# An antibody against the doublecortin domain of DCDC2

The binder covers a surface made mostly of loops on a doublecortin domain of human doublecortin domain-containing protein 2 (DCDC2). The patch includes a loop bearing proline and aromatic residues, nearby basic side chains, and the domain's C-terminal stretch.

Target sequence: KSVLVYRNGDPFYAGRRVVIHEKKVSSFEVFLKEVTGGVQAPFGAVRNIYTPRTGHRIRKLDQIQSGGNYVAGGQEAFKKLNYL

Starting antibody Fv: VH: EVQLLESGGGLVQPGGSLRLSCAASGFTVSSYFMSWVRQAPGKGLEWVSSISWGGGDTYYADSVKGRFTISRDNSKNTLYLQMNSLRAEDTAVYYCAREPGGRSLRKEDGAVWGQGTTVTVSS VL: QAVLTQPASLSASPGASASLTCTLRSGLSFDGYFVYWYQQKPGSPPQYLLRYHTDSLKQQGSGVPSRFSGSKDASANAGILLISGLQSEDEADYYCMIHISTRGVFGGGTKLTVL

Predicted structure:
């Protein structure tokens, strides 16, 4: 799978492509670690993944769709912005 | 049809205060990141301050932090910059700007600048 | 140390091409960022030209001719504004900009002269 990941609160970040290798990324926790390394956000470790328009929190790896767009956040609340 | 019009510039003494206004038409200010950018005579562009979509977050350049306050009035569709403790180095043309955000590639979602308003800080 | 560096001036002939560079400070990367370009003529406010991240993710400003285009040179850590088919009206100051943690950062600008 391949997804584009934005940073919560930053509508100017163009997104980072994160490739999900099924052999390497076996859990949502591992996915969060991959996204953390990929986006290198000022807030540090990615704790939450959100949908970009409504901010619905994604909690399971099978909710991640290839070609999808997601917002990565730390512990702060989702900030509704024009990510897309 | 999208326009930004700054006002409120003028001549002011060091230590004084001034409030700039930026009236928007053709779009809703609260739907965009809005910024103030200034340009000193003969110099380049310098970002001054921004206010987020919804207005919950404000950002300031180190050179103005603690002295300037960005705000907006949604009922008037207007952005403001309150400038206190003015210094000679604040002398510039101040532009109001709408920032493009996200991955929208539509031409109508691009950046828009006003005509600027001049602030002169001089004894 | 400046975050974005642009040459102060550049000259080119009508009909030729101009390549304006915007170099990001060592230790920073353009990865994940748009590079914004603005044109400013004397006595006028800046005008938005375009923003560029990749060939598939870029935005041309309203009314901006296709002879203006953006790119990046990763080996030089630079954003590039290419202006082809130069016209006398392209004589102007050109500024690049990026956002770092939502804060705007401008280059110093390049004065383009068309002779």
């Amino acid at each position: 799978k391949s997804v584009l990941v934005y940073r919560n609160g930053d509508p100017f970040y163009a997104g980072r492509r994160v490739v999900i290798h099924e052999k390497k990324v076996s859990s949502f926790e591992v996915f969060l670690k991959e996204v953390t390394g990929g986006v290198q956000a000022p807030f540090g470790a990615v704790r939450n993944i959100y949908t970009p328009r409504t901010g619905h929190r994604i909690r399971k790896l099978d909710q991640i769709q290839s070609g999808g767009n997601y917002v990565a956040g730390g512990q702060e609340a989702f900030k509704k912005l024009n990510y897309l | 049809e999208v326009q930004l019009l700054e006002s409120g510039g003028g001549l002011v003494q060091p230590g004084g205060s001034l409030r700039l206004s930026c009236a928007a038409s053709g779009f809703t200010v609260s739907s965009y990141f809005m910024s103030w950018v200034r340009q000193a005579p003969g110099k380049g562009l310098e970002w001054v301050s921004s206010i987020s979509w919804g207005g919950g977050d404000t950002y300031y350049a180190d050179s103005v932090k603690g002295r300037f306050t960005i705000s907006r009035d949604n009922s008037k569709n207007t952005l403001y910059l309150q400038m206190n403790s003015l210094r000679a180095e604040d002398t510039a043309v101040y532009y109001c700007a709408r920032e493009p955000g996200g991955r929208s590639l539509r031409k109508e979602d691009g950046a828009v600048w006003g005509q600027g308003t001049t602030v002169t800080v001089s004894s | 140390q400046a975050v974005l560096t642009q040459p102060a001036s550049l000259s080119a002939s009508p009909g030729a091409s101009a390549s304006l560079t915007c170099t990001l400070r060592s230790g920073l990367s353009f990865d994940g960022y748009f590079v914004y370009w603005y044109q400013q003529k004397p006595g006028s406010p800046p005008q938005y030209l375009l923003r560029y991240h990749t060939d598939s993710l870029k935005q041309q400003g309203s009314g901006v001719p296709s002879r203006f285009s953006g790119s990046k040179d990763a080996s030089a850590n630079a954003g590039i504004l290419l202006i082809s088919g130069l016209q006398s009206e392209d004589e102007a100051d050109y500024y690049c900009m990026i956002h770092i943690s939502t804060r705007g950062v401008f280059g110093g600008g390049t004065k383009l002269t068309v002779l």

All structures here, and all verdicts on whether mutations help, harm or leave binding alone, come from computation rather than measurement. Numbering is sequential along each chain. Binder residues are marked heavy or light, and unmarked residues are the target's.

At the start, the heavy chain reaches P11, F12, K79 and the C-terminal residues, while the light chain meets R7, D10, F12, A14 and R16. Each variant is made from, and compared with, the best design so far.

## The light chain beside F12 and R16

What follows from S to D at heavy position 31, H to R at light position 99 and R to G at light position 103?

Computed binding goes down, and the mutations are dropped. The variant cannot be placed reliably, so only the old contacts offer clues. Light H99 in CDR-L3 rested against F12, while the other two residues made little or no contact. A charged arginine may suit that aromatic ring poorly.

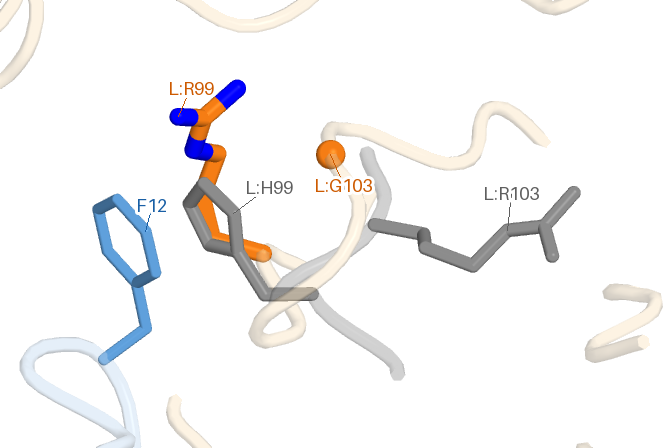
H to R at light position 99 and R to G at light position 103, with old side chains gray, new ones orange and target F12 blue. In every panel, a dashed line is a polar contact in that particular model; the text follows the consensus of the predictions, so the two can differ.

How does the design respond to D to V at light position 31 and L to V at light position 57?

Predicted binding is essentially unchanged, so the starting design stays. Light V31 in CDR-L1 still lies against R16 but cannot form the salt bridge, and light position 57 loses a faint contact with A14. New hydrogen bonds from light G32 and light H53 to the G15 backbone may compensate.

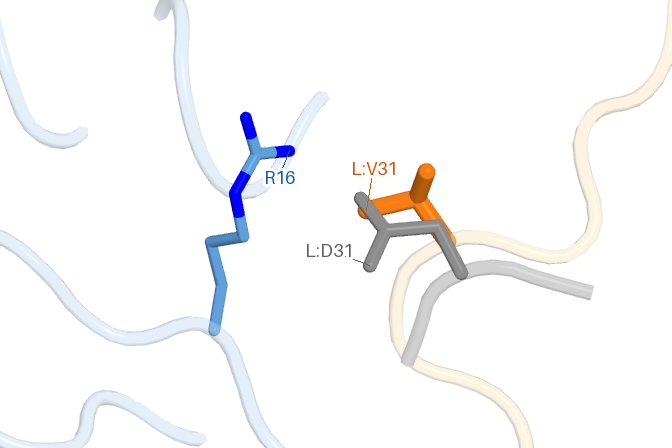
D to V at light position 31, with target R16.

## The heavy chain at P11, K79 and the C-terminus

What is the effect of S to E at heavy position 52 and G to P at heavy position 102?

The pair is predicted to strengthen binding greatly and is carried forward. Heavy S52 in CDR-H2 had no lasting contact, whereas glutamate forms a salt bridge with K79. In CDR-H3, proline trades glycine's backbone hydrogen bonds with P11 and N82 for packing against P11 and F12. Its nonpolar ring suits both and may stiffen the loop, though either mutation could account for the gain.

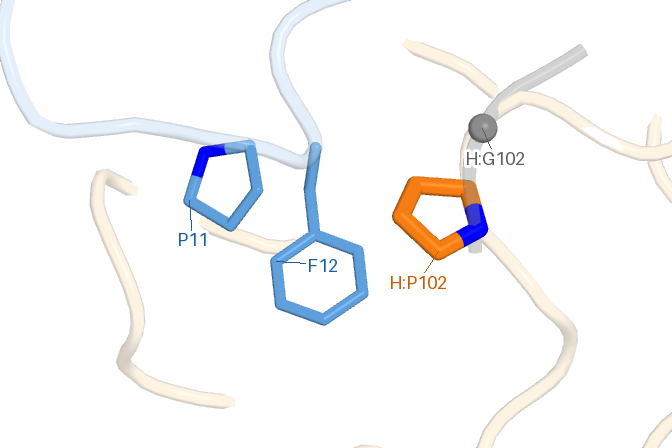
G to P at heavy position 102, with target P11 and F12 and the old binder laid onto the new pose.

What comes of R to K at heavy position 103, F to V at light position 34 and T to V at light position 102?

The modelled interface improves, and all three are kept. Light V102 in CDR-L3 settles against D10 and F12, where threonine only brushed G9 and P11. Heavy K103 lies along N82, Y83 and L84, giving up arginine's Y6 contact and keeping only the Y83 backbone as a hydrogen-bond partner. Light V34 loses most of the contact with A14. Added nonpolar cover on F12 may outweigh these losses.

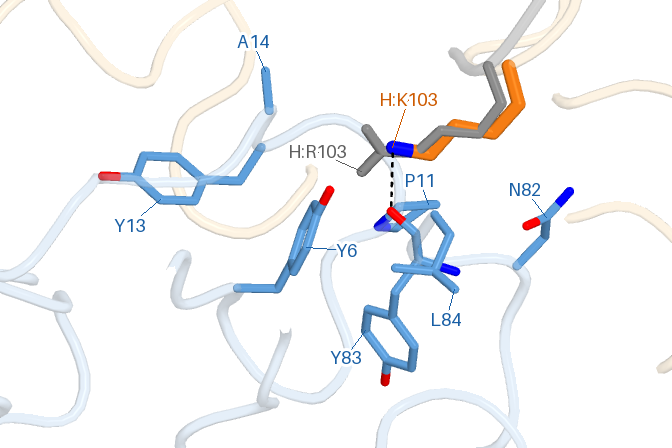
R to K at heavy position 103, with target residues including Y6, N82, Y83 and L84.

What happens with K to M at heavy position 103, Y to E at light position 33 and H to L at light position 53?

By the model, this variant is far less likely to bind, and it is set aside with no dependable structure. It removes the lysine that bonded to the Y83 backbone, the histidine against A14, and the tyrosine that bonded to R7 and lay against R7 and Y13. Any of these losses could matter.

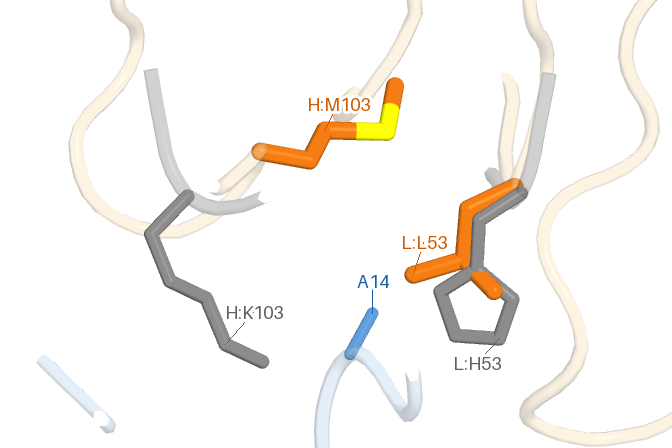
K to M at heavy position 103 and H to L at light position 53, with target A14 and the old binder laid onto the new pose.

## Around the loop from P11 to G15

How does a variant fare with W to M at heavy position 53, G to T at light position 27 and H to F at light position 99?

Computed binding falls sharply, and nothing is kept. Heavy M53 loses tryptophan's packing on P11, and heavy K103 lets go of N82 and Y83. Light F99 still meets F12, and light T27 makes a backbone hydrogen bond to Q40. The heavy-chain losses may explain the fall, but phenylalanine could also be a poor substitute for the smaller, polar histidine.

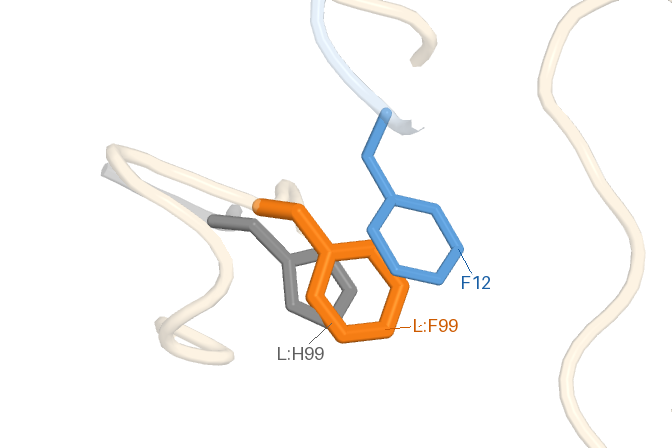
H to F at light position 99, with target F12.

What about G to V at heavy position 101, P to G at heavy position 102 and H to Y at light position 53?

The modelled interface deteriorates badly, so the variant is discarded. Heavy V101 gains contact with F12, and light Y53 in CDR-L2 keeps A14 while adding a hydrogen bond to the G15 backbone. However, proline's packing on P11 and F12 disappears, and heavy K103 again releases N82 and Y83. The added contacts apparently cannot make up for a looser CDR-H3.

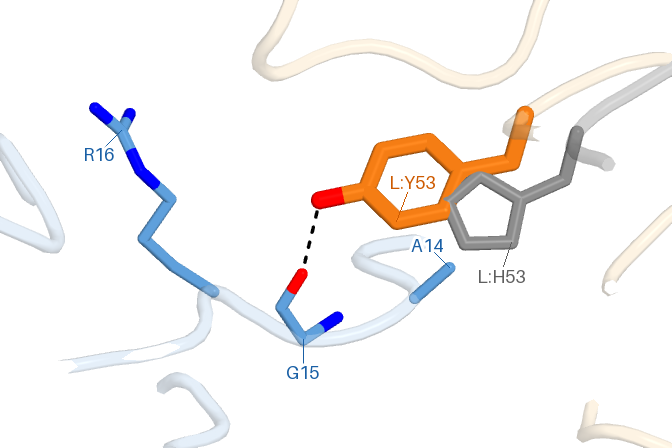
H to Y at light position 53, with target A14, G15 and R16.

What results from P to Y at heavy position 100, Y to F at light position 33 and H to I at light position 99?

These mutations are predicted to weaken binding greatly and are not adopted. No trustworthy pose emerges, leaving the cause uncertain. Light F33 lacks the hydroxyl that probably bonded to R7, and the other mutations reshape the surroundings of F12, which light H99 pressed against and heavy P100 grazed.

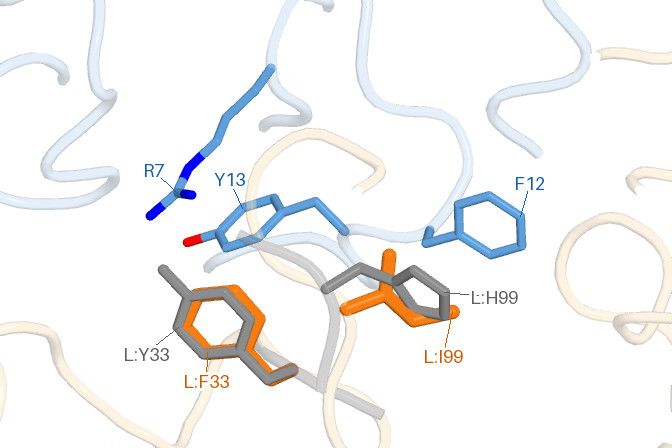
Y to F at light position 33 and H to I at light position 99, with target R7, F12 and Y13.

What do P to G at heavy position 102 and K to G at heavy position 103 do?

Computed binding drops steeply, so proline and lysine stay. Heavy G102 makes a backbone hydrogen bond with P11, but neither glycine replaces the packing on P11, F12 and the C-terminal residues. The binder shifts, and CDR-L1 loses its R16 salt bridge and its A14 backbone bond. This suggests that the CDR-H3 pair helps position the whole antibody.

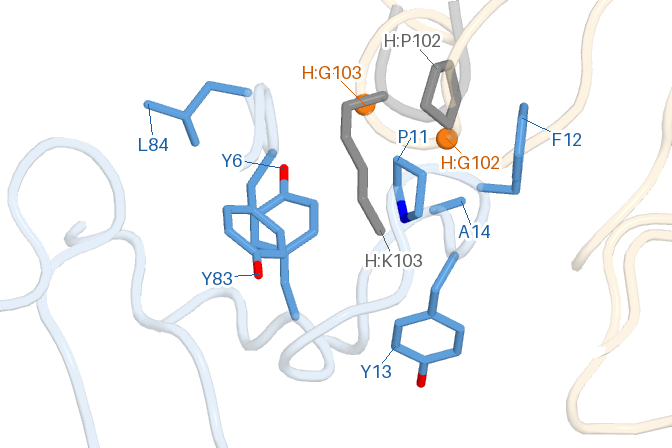
P to G at heavy position 102 and K to G at heavy position 103, with target residues including P11, F12, Y83 and L84 and the old binder laid onto the new pose.

## CDR-L1 at R16 and Q40

How does S to W at light position 29 affect the design?

It is predicted to strengthen binding and joins the best design so far. Serine scarcely reached R16 and Q40, whereas tryptophan lies against both, and light S101 gains contact with P42. This lone mutation earns the credit, plausibly because its broad ring covers the target's long side chains.

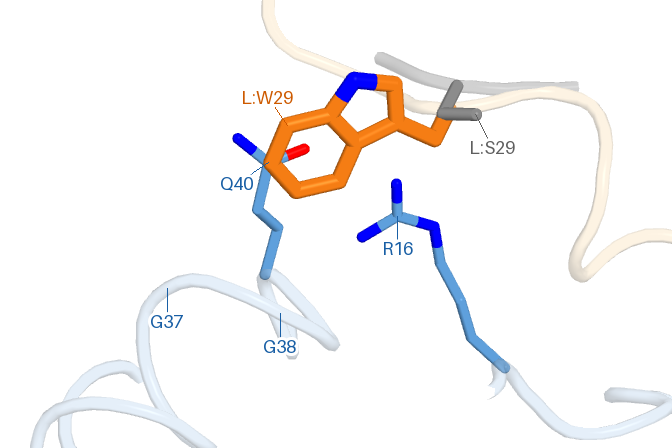
S to W at light position 29, with target R16, G37, G38 and Q40.

What follows from G to S at light position 27, W to Q at light position 29 and G to L at light position 32?

The model finds binding much less likely, and none is retained. Light S27 loses the backbone bond to Q40, and light Q29 swaps tryptophan's packing for a hydrogen bond to Q40. Light L32 reaches R16 and Q40 but forfeits glycine's backbone bond with A14. CDR-H3 also loses contacts with P11, N82 and Y83. The glycines may permit a loop shape that larger residues disturb.

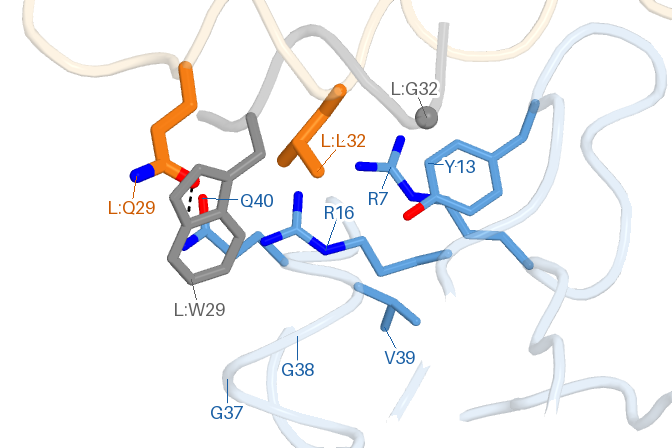
G to L at light position 32 and W to Q at light position 29, with target residues including R7, Y13, R16 and Q40.

## Across the interface from K79 to Q40

What is the effect of D to Y at heavy position 57 and S to K at light position 101?

Computed binding goes down, and the pair is dropped. Tyrosine cannot replace aspartate's salt bridge with K79, and heavy Y59 loses its hydrogen bond to the same lysine. Light K101 touches P42 as serine did, so the lost charge pairing seems the likelier cause.

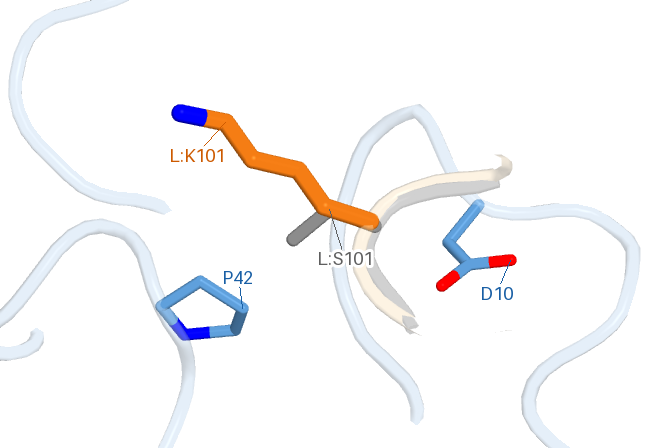
S to K at light position 101, with target D10 and P42.

What happens with P to G at heavy position 102, E to D at heavy position 108 and H to Y at light position 53?

Predicted binding weakens greatly, and the variant, which has no reliable pose, is rejected. Heavy E108 had no persistent target contact, and light H53 rested on A14. Losing proline's contact with P11 and F12 is a plausible cause, though the same light-chain tyrosine also appeared in an earlier steep decline.

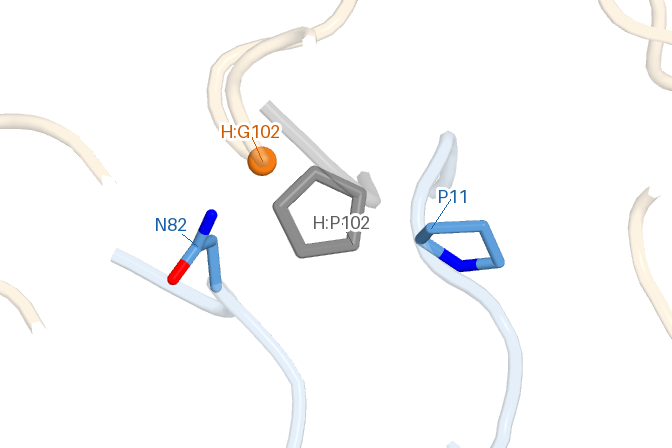
P to G at heavy position 102, with target P11 and N82 and the old binder laid onto the new pose.

How does the design respond to W to T at light position 29?

Computed binding holds about level, and tryptophan stays. Threonine still lies against R16 and replaces packing on Q40 with hydrogen bonds, while light S101 loses its P42 contact. A large ring thus seems unnecessary if a smaller residue engages both R16 and Q40.

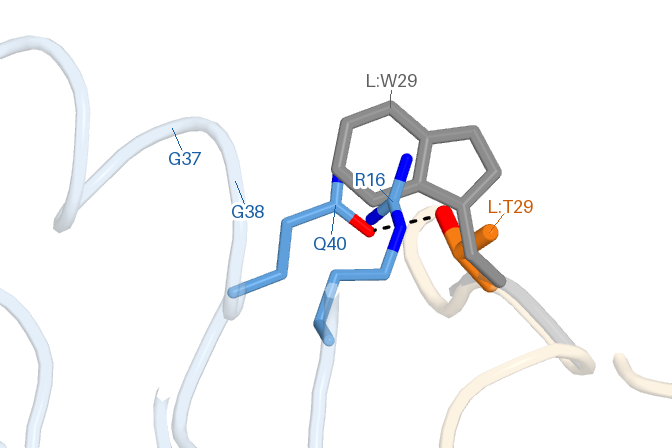
W to T at light position 29, with target R16, G37, G38 and Q40.

## The whole interface

The best design overall carries heavy E52, P102 and K103 with light W29, V34 and V102. It is predicted to bind far better than the starting antibody.

Final sequence: VH: EVQLLESGGGLVQPGGSLRLSCAASGFTVSSYFMSWVRQAPGKGLEWVSSIEWGGGDTYYADSVKGRFTISRDNSKNTLYLQMNSLRAEDTAVYYCAREPGPKSLRKEDGAVWGQGTTVTVSS VL: QAVLTQPASLSASPGASASLTCTLRSGLWFDGYVVYWYQQKPGSPPQYLLRYHTDSLKQQGSGVPSRFSGSKDASANAGILLISGLQSEDEADYYCMIHISVRGVFGGGTKLTVL

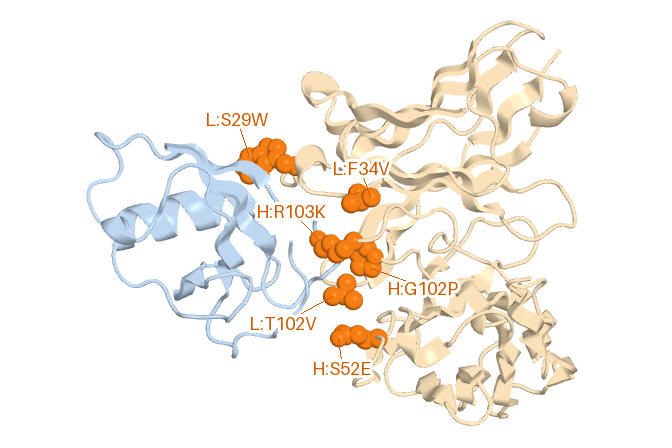
The final complex, with the target pale blue, the binder pale orange and side chains that differ from the start as orange spheres.

The predictions favor close packing around P11 and F12, supplied by proline at heavy 102, valine at light 102, and the rings of heavy F33, heavy W53 and light H99. They favor acidic side chains at heavy 52 and 57 facing K79, and lysine at heavy 103 along the C-terminal stretch. In CDR-L1, they favor tryptophan or threonine at light 29 against R16 and Q40, with light Y33 bonding to R7 and glycines at light 27 and 32 making backbone bonds. The salt bridge from light D31 appears replaceable.

The predictions argue against glycine at heavy 102, removing the acid at heavy 57, enlarging those CDR-L1 glycines, and replacing light Y33, H53 or H99. These cautions rest on combined mutations, since only light position 29 was changed alone.